The target is a RidA family protein from Oscillospiraceae.

Target sequence: MKELVVSKNVFVTDDFSQAMKVGDLLYLSGITARNEKGEILEKDFEAQTVRIFKNIESILKEAGAVLDDVIKFTVYLKDINNLGKFRELRNQFFSAPRPPSTAVEVTGLVPGAIVEVEVIVDCGKR

Starting minibinder sequence: SEEEIEKLIEEAEKLGLLALVRNGKAFVLFHFENIDDKEERKRIIERFEEEVKGLKVKSVDPEGRTVLFVLPAESLESFVDLKREVN

This is the structural model for those sequences.
Amino acid sequence: MKELVVSKNVFVTDDFSQAMKVGDLLYLSGITARNEKGEILEKDFEAQTVRIFKNIESILKEAGAVLDDVIKFTVYLKDINNLGKFRELRNQFFSAPRPPSTAVEVTGLVPGAIVEVEVIVDCGKR
Amino acid sequence: SEEEIEKLIEEAEKLGLLALVRNGKAFVLFHFENIDDKEERKRIIERFEEEVKGLKVKSVDPEGRTVLFVLPAESLESFVDLKREVN
């Protein structure tokens, strides 16, 4: 029924799961640019965004899914003016038509994070 | 081939890089772990720009310790070869 999905290449903690699969749908936690040690080494928006996409890809791989299986984005930005940069990068990794997306500006994220991305994935057979 | 690209990504990750390939482009995150001199880091970044065909520096953090490179996927092998030399 419910099934945990864990990538050892992504930060592991007992405070929350990386992802949970329910039927064909995979729900990811909000993903920041943490490396597997939980550190955020990249200081700039574009680098954090690429690491987030790699973290997401790593988790999806454990569920037999790929980036184009994402069906919903929720994007949390420390600075809404980075939305254009986010979309530009996202469009290089995700094929049209792109899934529904929400983007908001937030007062705070975990220390060092300037962007966080939450996705829902359809793991059904393609 | 897709299999060759996956093997190169695995090799890059063994060298401490992070690589993500999509639509013929490679996005490579490079972190300087052991070089404290900022000018030496700059010279290494410049060497990558000079020696890896089609490579562009997409971003560098203010201290020059983390670099996002973008390059044609076909240049990923020479990127990895150069990383081994400067390691």

All structures and binding changes described here are computer predictions, not laboratory measurements.

What happens with A19T/L29F, given that binder A19 makes a backbone hydrogen bond to target K54 and binder L29 rests against target E42, A47 and R51? The mutant scores far below the starting design. T19 keeps the bond, while F29 trades target A47 for V50, and the binder loses contacts with target Q92 and E46. The larger ring may shift how the binder's sheet sits, though the threonine could also contribute.

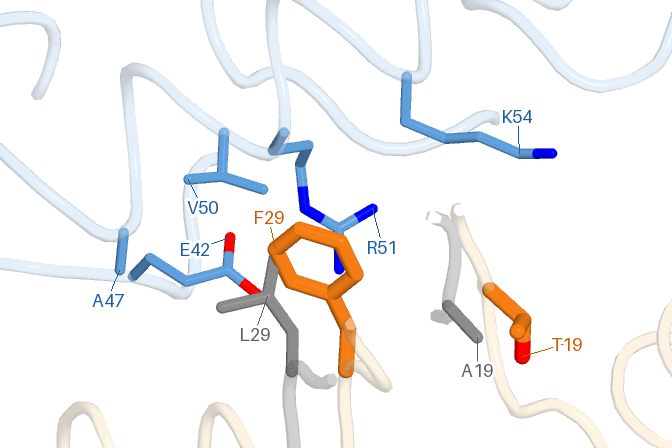
Binder L29F and A19T near target A47, V50, R51 and K54, with old side chains gray, new ones orange and target residues blue. In every panel, a dashed line is a polar contact in that particular model; the text follows the consensus of the predictions, so the two can differ.

How does F27W/L29I fare, changing that same leucine and its second-strand neighbor F27, which touches target V50, Q92 and F93? Predicted binding is improved, and this becomes the best design so far. W27 keeps those partners and adds target L89, while I29 preserves the leucine's contacts. Binder E6 also gains a salt bridge to target K61. The broader indole probably covers the largely hydrophobic patch more fully, but neither substitution is tested alone.

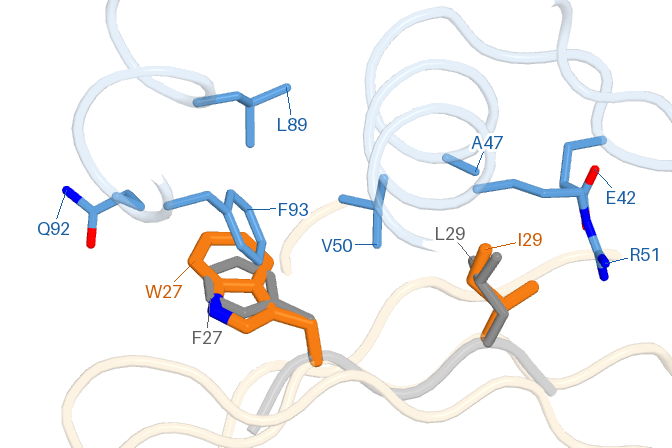
Binder F27W and L29I beside target A47, V50, L89, Q92 and F93.

What about E13H/I29R, replacing a first-helix glutamate paired with target K54 and the isoleucine against target E42, A47 and R51? This comes out far behind in the prediction. The binder cannot be placed reliably, leaving no new contacts to interpret. Plausibly, losing a salt bridge and bringing a positive charge near target R51 are both costly.

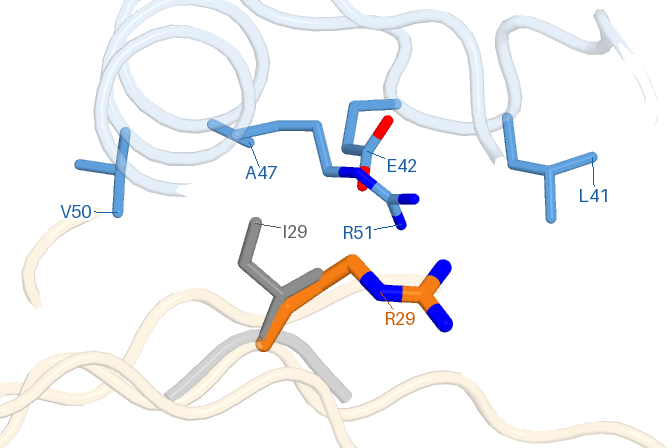
Binder I29R with target E42, A47, V50 and R51.

How does W27H/D61E compare, when the tryptophan covers target V50, L89, Q92 and F93 and the loop aspartate only grazes target K43 and D44? The modelled interaction gets weaker. H27 hydrogen bonds to target Q92 but no longer reaches L89, and E61 settles against target D44. Binder K25 loses its own bond to target Q92. A small polar ring likely covers this patch less well.

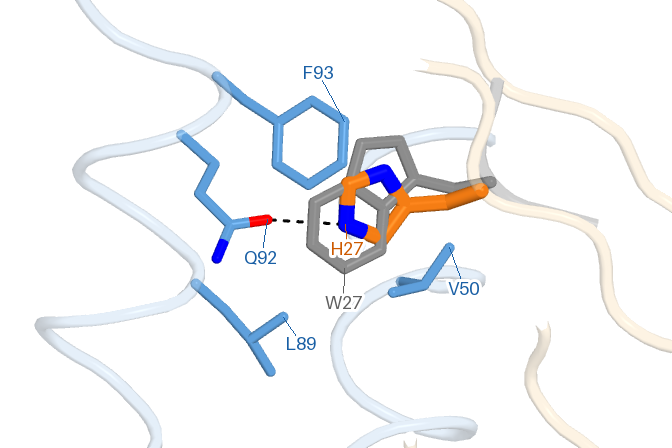
Binder W27H among target V50, L89, Q92 and F93.

What follows from I9Q/L68G, where first-helix I9 just brushes target K54 and fourth-strand L68 lies against target E46, A47 and V50? Predicted binding is sharply reduced. Q9 remains marginal, G68 has no stable contact, and binder I29 loses target R51. Removing the leucine side chain probably leaves a gap against the target helix.

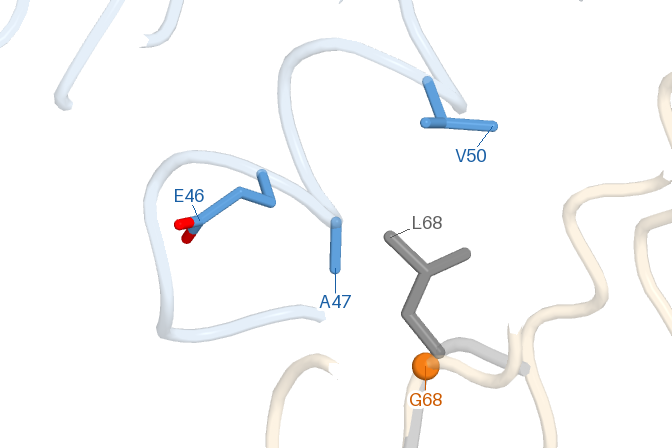
Binder L68G opposite target E46, A47 and V50.

Binder R22, on the first strand, forms a salt bridge with target D68, touches L67 and F93, and hydrogen bonds to the F93 backbone. What does R22K/D61P do, changing it along with the aspartate near target K43 and D44? Predicted binding is essentially unchanged, and the mutant is not kept. K22 retains the interactions with target D68 and F93, and P61 stays peripheral. Lysine apparently supplies the charge and hydrogen bond donor that suit this site.

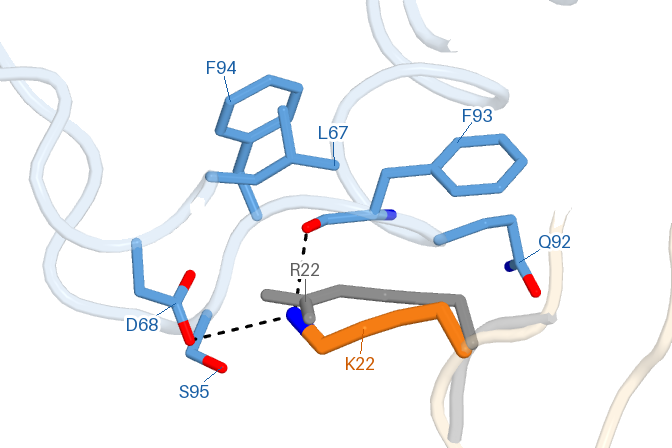
Binder R22K near target L67, D68 and F93.

And R22A/W27L, which changes both the arginine paired with target D68 and the tryptophan spanning target V50, L89, Q92 and F93? It scores far below the best design so far. A22 touches only target F93, with no salt bridge or hydrogen bond, and L27 misses target Q92. Lost polar anchoring and reduced coverage may both matter.

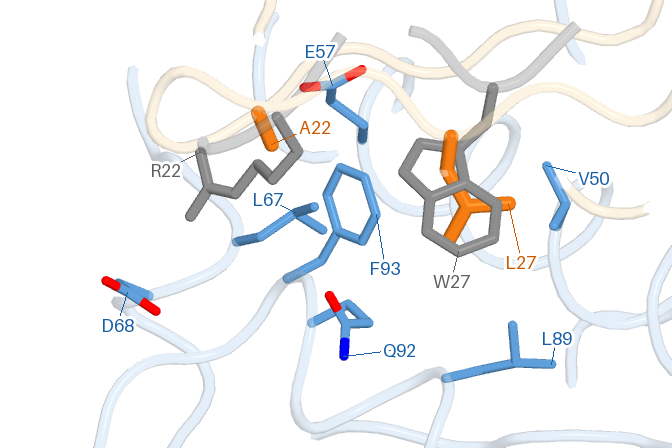
Binder W27L and R22A with target V50, D68, L89, Q92 and F93.

Where does L18F/H31E land, with first-strand L18 lying against target R51 and K54, and second-strand H31 touching target L41 and hydrogen bonding to E42? The modelled interaction gets much weaker. F18 keeps the same partners, but E31 retains only target L41. Repulsion from target E42 is a reasonable explanation, although the bulk of F18 could also interfere.

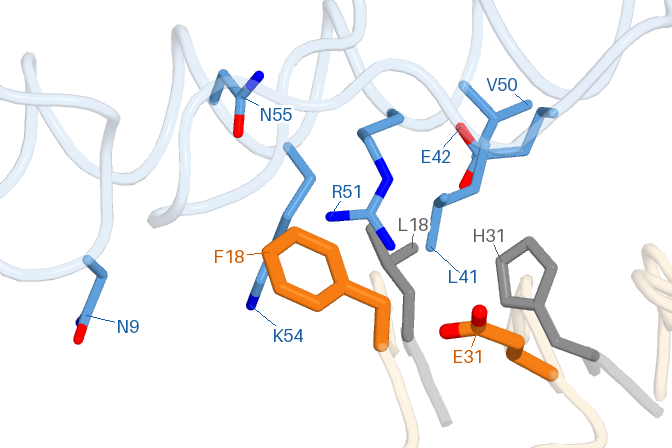
Binder L18F and H31E near target L41, E42, R51 and K54.

On the binder's first helix, E6 and E13 form salt bridges with target K61 and K54, respectively. What is the effect of E6W/E13D? The pair is predicted to diminish binding. W6 hardly meets target K61, and D13 has no lasting contact. Tryptophan lacks the complementary charge, and aspartate is probably too short to reach the lysine.

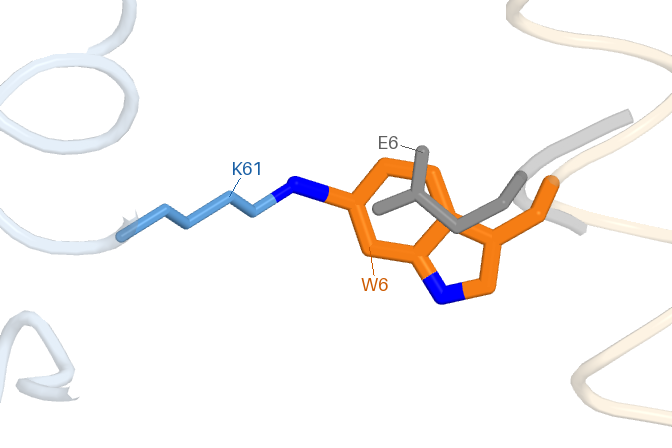
Binder E6W beside target K61.

What comes of L18V/N23K, altering the leucine against target R51 and K54 and a loop asparagine bonded to the backbone of target Q92? The mutant comes out ahead in the prediction, and both substitutions are carried forward. V18 keeps the leucine's partners. K23 bonds to the backbone of target N91 and leans on Q92, though it approaches the positively charged R98. Either a more compact fit at binder position 18 or the new loop contacts could be responsible.

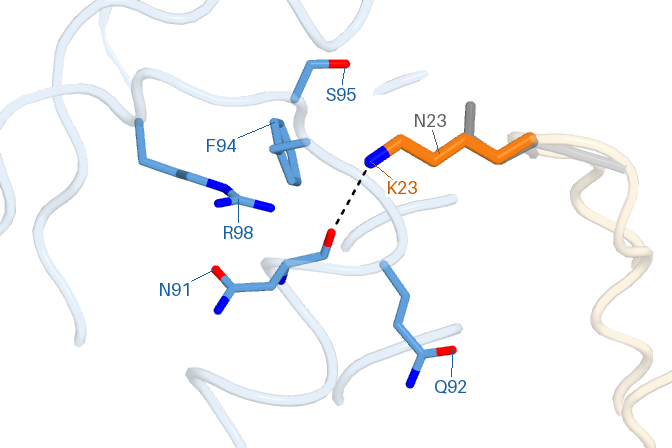
Binder N23K with target N91, Q92, S95 and R98.

How about L20I/E49L, when first-strand L20 touches target F53, K54, E57 and F93, and second-helix E49 makes no stable contact? It scores above the best design so far and takes its place. I20 keeps all those partners except target F53, L49 stays off the interface, and binder K58 gains a salt bridge to target E88. The local contacts do not explain the gain, though isoleucine's preference for strands might help.

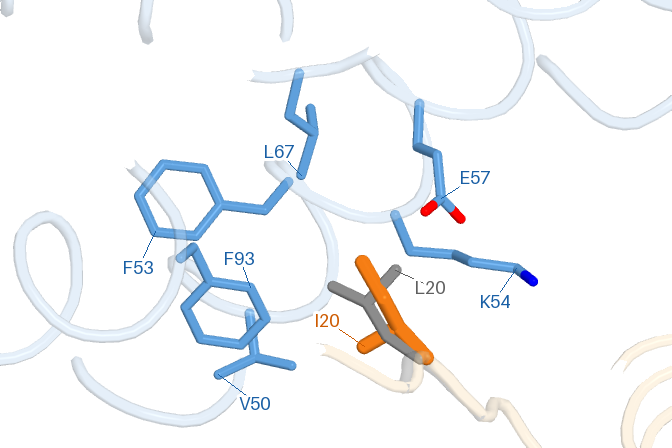
Binder L20I among target F53, K54, E57 and F93.

What does V60M/L68F bring, given that third-strand V60 skims target D44 and L68 meets target E46, A47 and V50? Predicted binding is greatly reduced. M60 makes no steady contact, while F68 has the same partners as the leucine. The contacts offer little explanation, but a rigid ring may fit poorly against this helix.

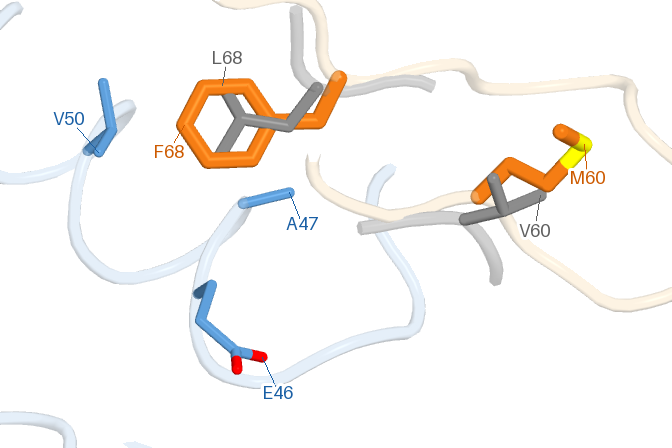
Binder L68F and V60M with target E46, A47 and V50.

Binder K23 now bonds to the backbone of target N91 and touches Q92 and S95, whereas binder loop residue V52 has no regular partner. What happens with K23N/V52I? The prediction hardly moves, and neither substitution is kept. N23 returns to the backbone of target Q92, and I52 remains uninvolved. Either polar residue seems acceptable at binder position 23, which suggests that L18V mattered more in the earlier pair.

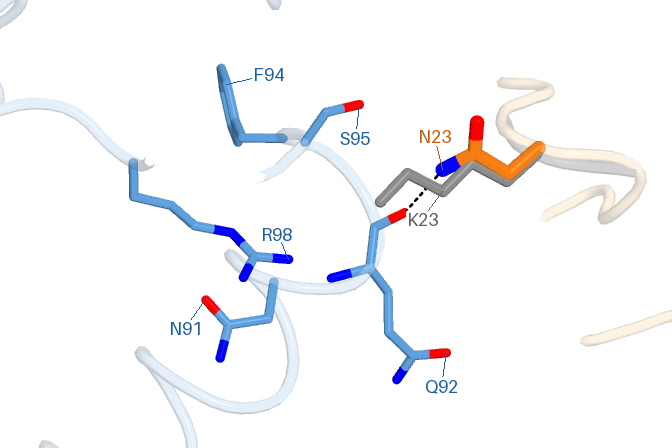
Binder K23N with target N91, Q92, S95 and R98.

How does I29V/L68G turn out, shortening the isoleucine against target E42 and R51 and the leucine against target E46, A47 and V50? It falls far behind in the prediction. V29 touches target E42, A47 and V50 but not R51, and G68 again lacks a stable contact. Since both mutants containing L68G fare so poorly, the missing leucine is the likeliest cause.

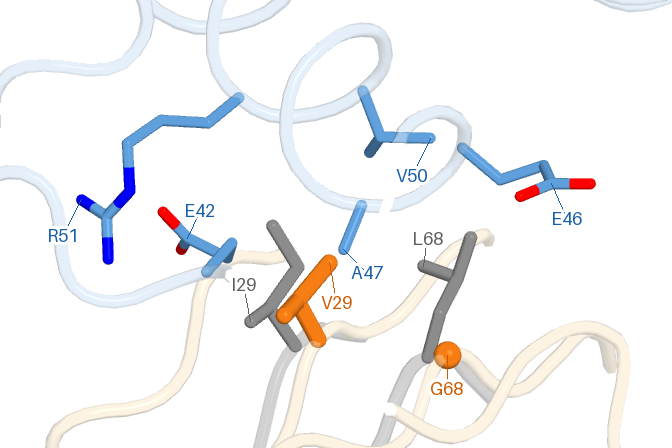
Binder I29V and L68G opposite target E42, E46, A47, V50 and R51.

What if V18Q/I29N puts amides in place of the valine against target R51 and K54 and the isoleucine against target E42 and R51? The modelled interaction weakens. Q18 keeps the same partners, while N29 touches target E42 and bonds to the A47 backbone but loses R51. Nonpolar side chains probably suit the hydrocarbon stems of these charged target residues better, as amides must shed water to sit there.

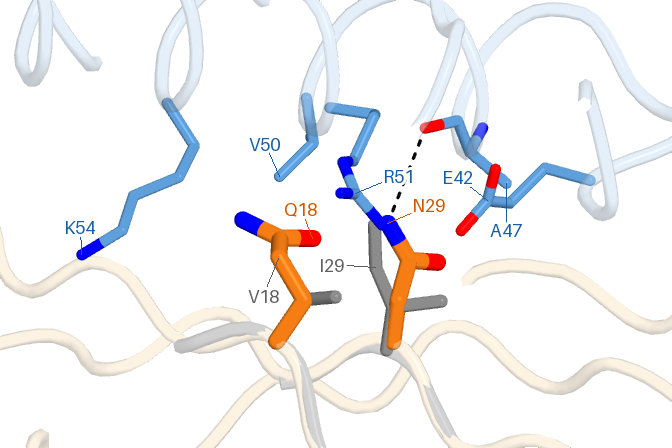
Binder I29N and V18Q near target E42, A47, R51 and K54.

Where does A19V/D61S stand, with A19 bonded through its backbone to target K54 and D61 now resting on target K43? It scores about level with the best design so far, which is retained. V19 preserves the bond, and S61 lightly touches target K43 and D44. A backbone bond need not depend on the side chain, and the tolerance for valine hints that L29F, more than the similarly shaped threonine, hurt the first mutant.

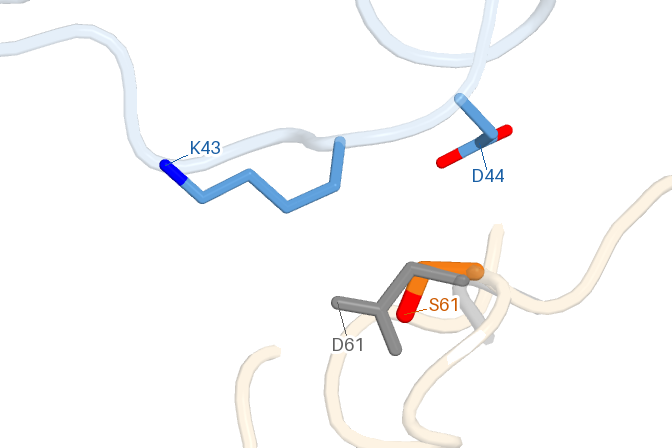
Binder D61S beside target K43 and D44.

What results from K58R/L68H, changing the third-strand lysine paired with target E88 and the leucine over target E46, A47 and V50? These substitutions are predicted to diminish binding. R58 forms salt bridges with target E46 and E88, but H68 loses target A47 and binder S59 loses target E46. The added charge pairing apparently cannot offset a polar ring in the leucine's place.

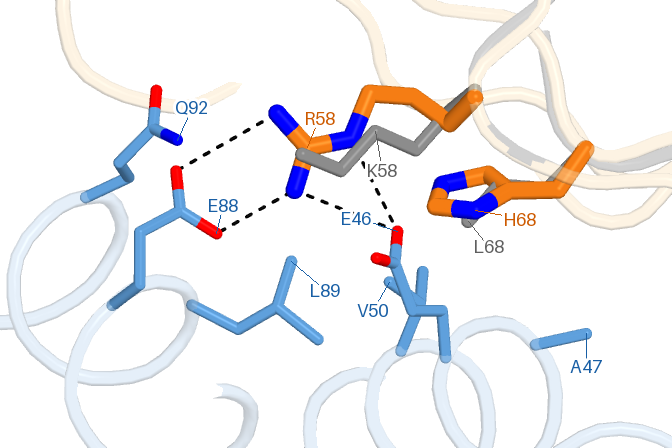
Binder L68H and K58R with target E46, A47, V50 and E88.

The best design overall carries L18V/L20I/N23K/F27W/L29I/E49L. It scores far above the starting design, and its interface is predicted with confidence.

Final sequence: SEEEIEKLIEEAEKLGLVAIVRKGKAWVIFHFENIDDKEERKRIIERFLEEVKGLKVKSVDPEGRTVLFVLPAESLESFVDLKREVN

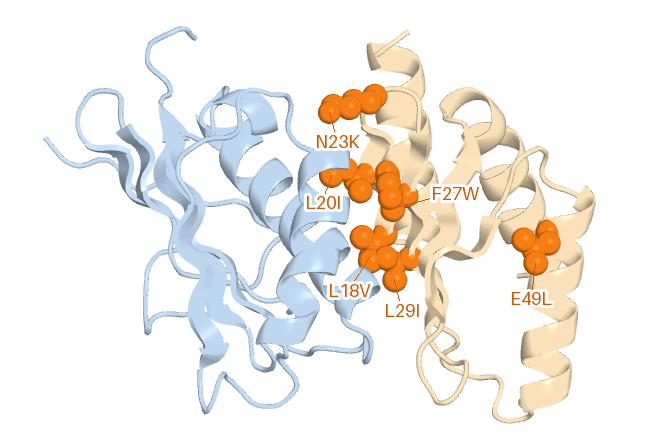
The final complex, with the target pale blue, the binder pale orange and side chains that differ from the start as orange spheres.

Because substitutions come in pairs, preferences at single positions remain inferences. The predictions favor a binder sheet that presents a nonpolar face to the target's helices. That means a large aromatic at binder position 27 over target V50, L89 and F93, leucine at binder 68 over target E46, A47 and V50, and compact branched side chains at binder 18, 20 and 29 along target R51 and K54.

Around this core, they favor complementary charges: glutamate at binder 13 for target K54, arginine or lysine at binder 22 for target D68, and a positive side chain at binder 58 for target E88. Binder position 19 contributes through its backbone, and positions 23 and 61 tolerate some variety. The changes to avoid are glycine or rings at binder 68, smaller side chains at 27, bulky or polar ones at 18 and 29, an acid at 31, and side chains at 13 and 22 that cannot keep their salt bridges.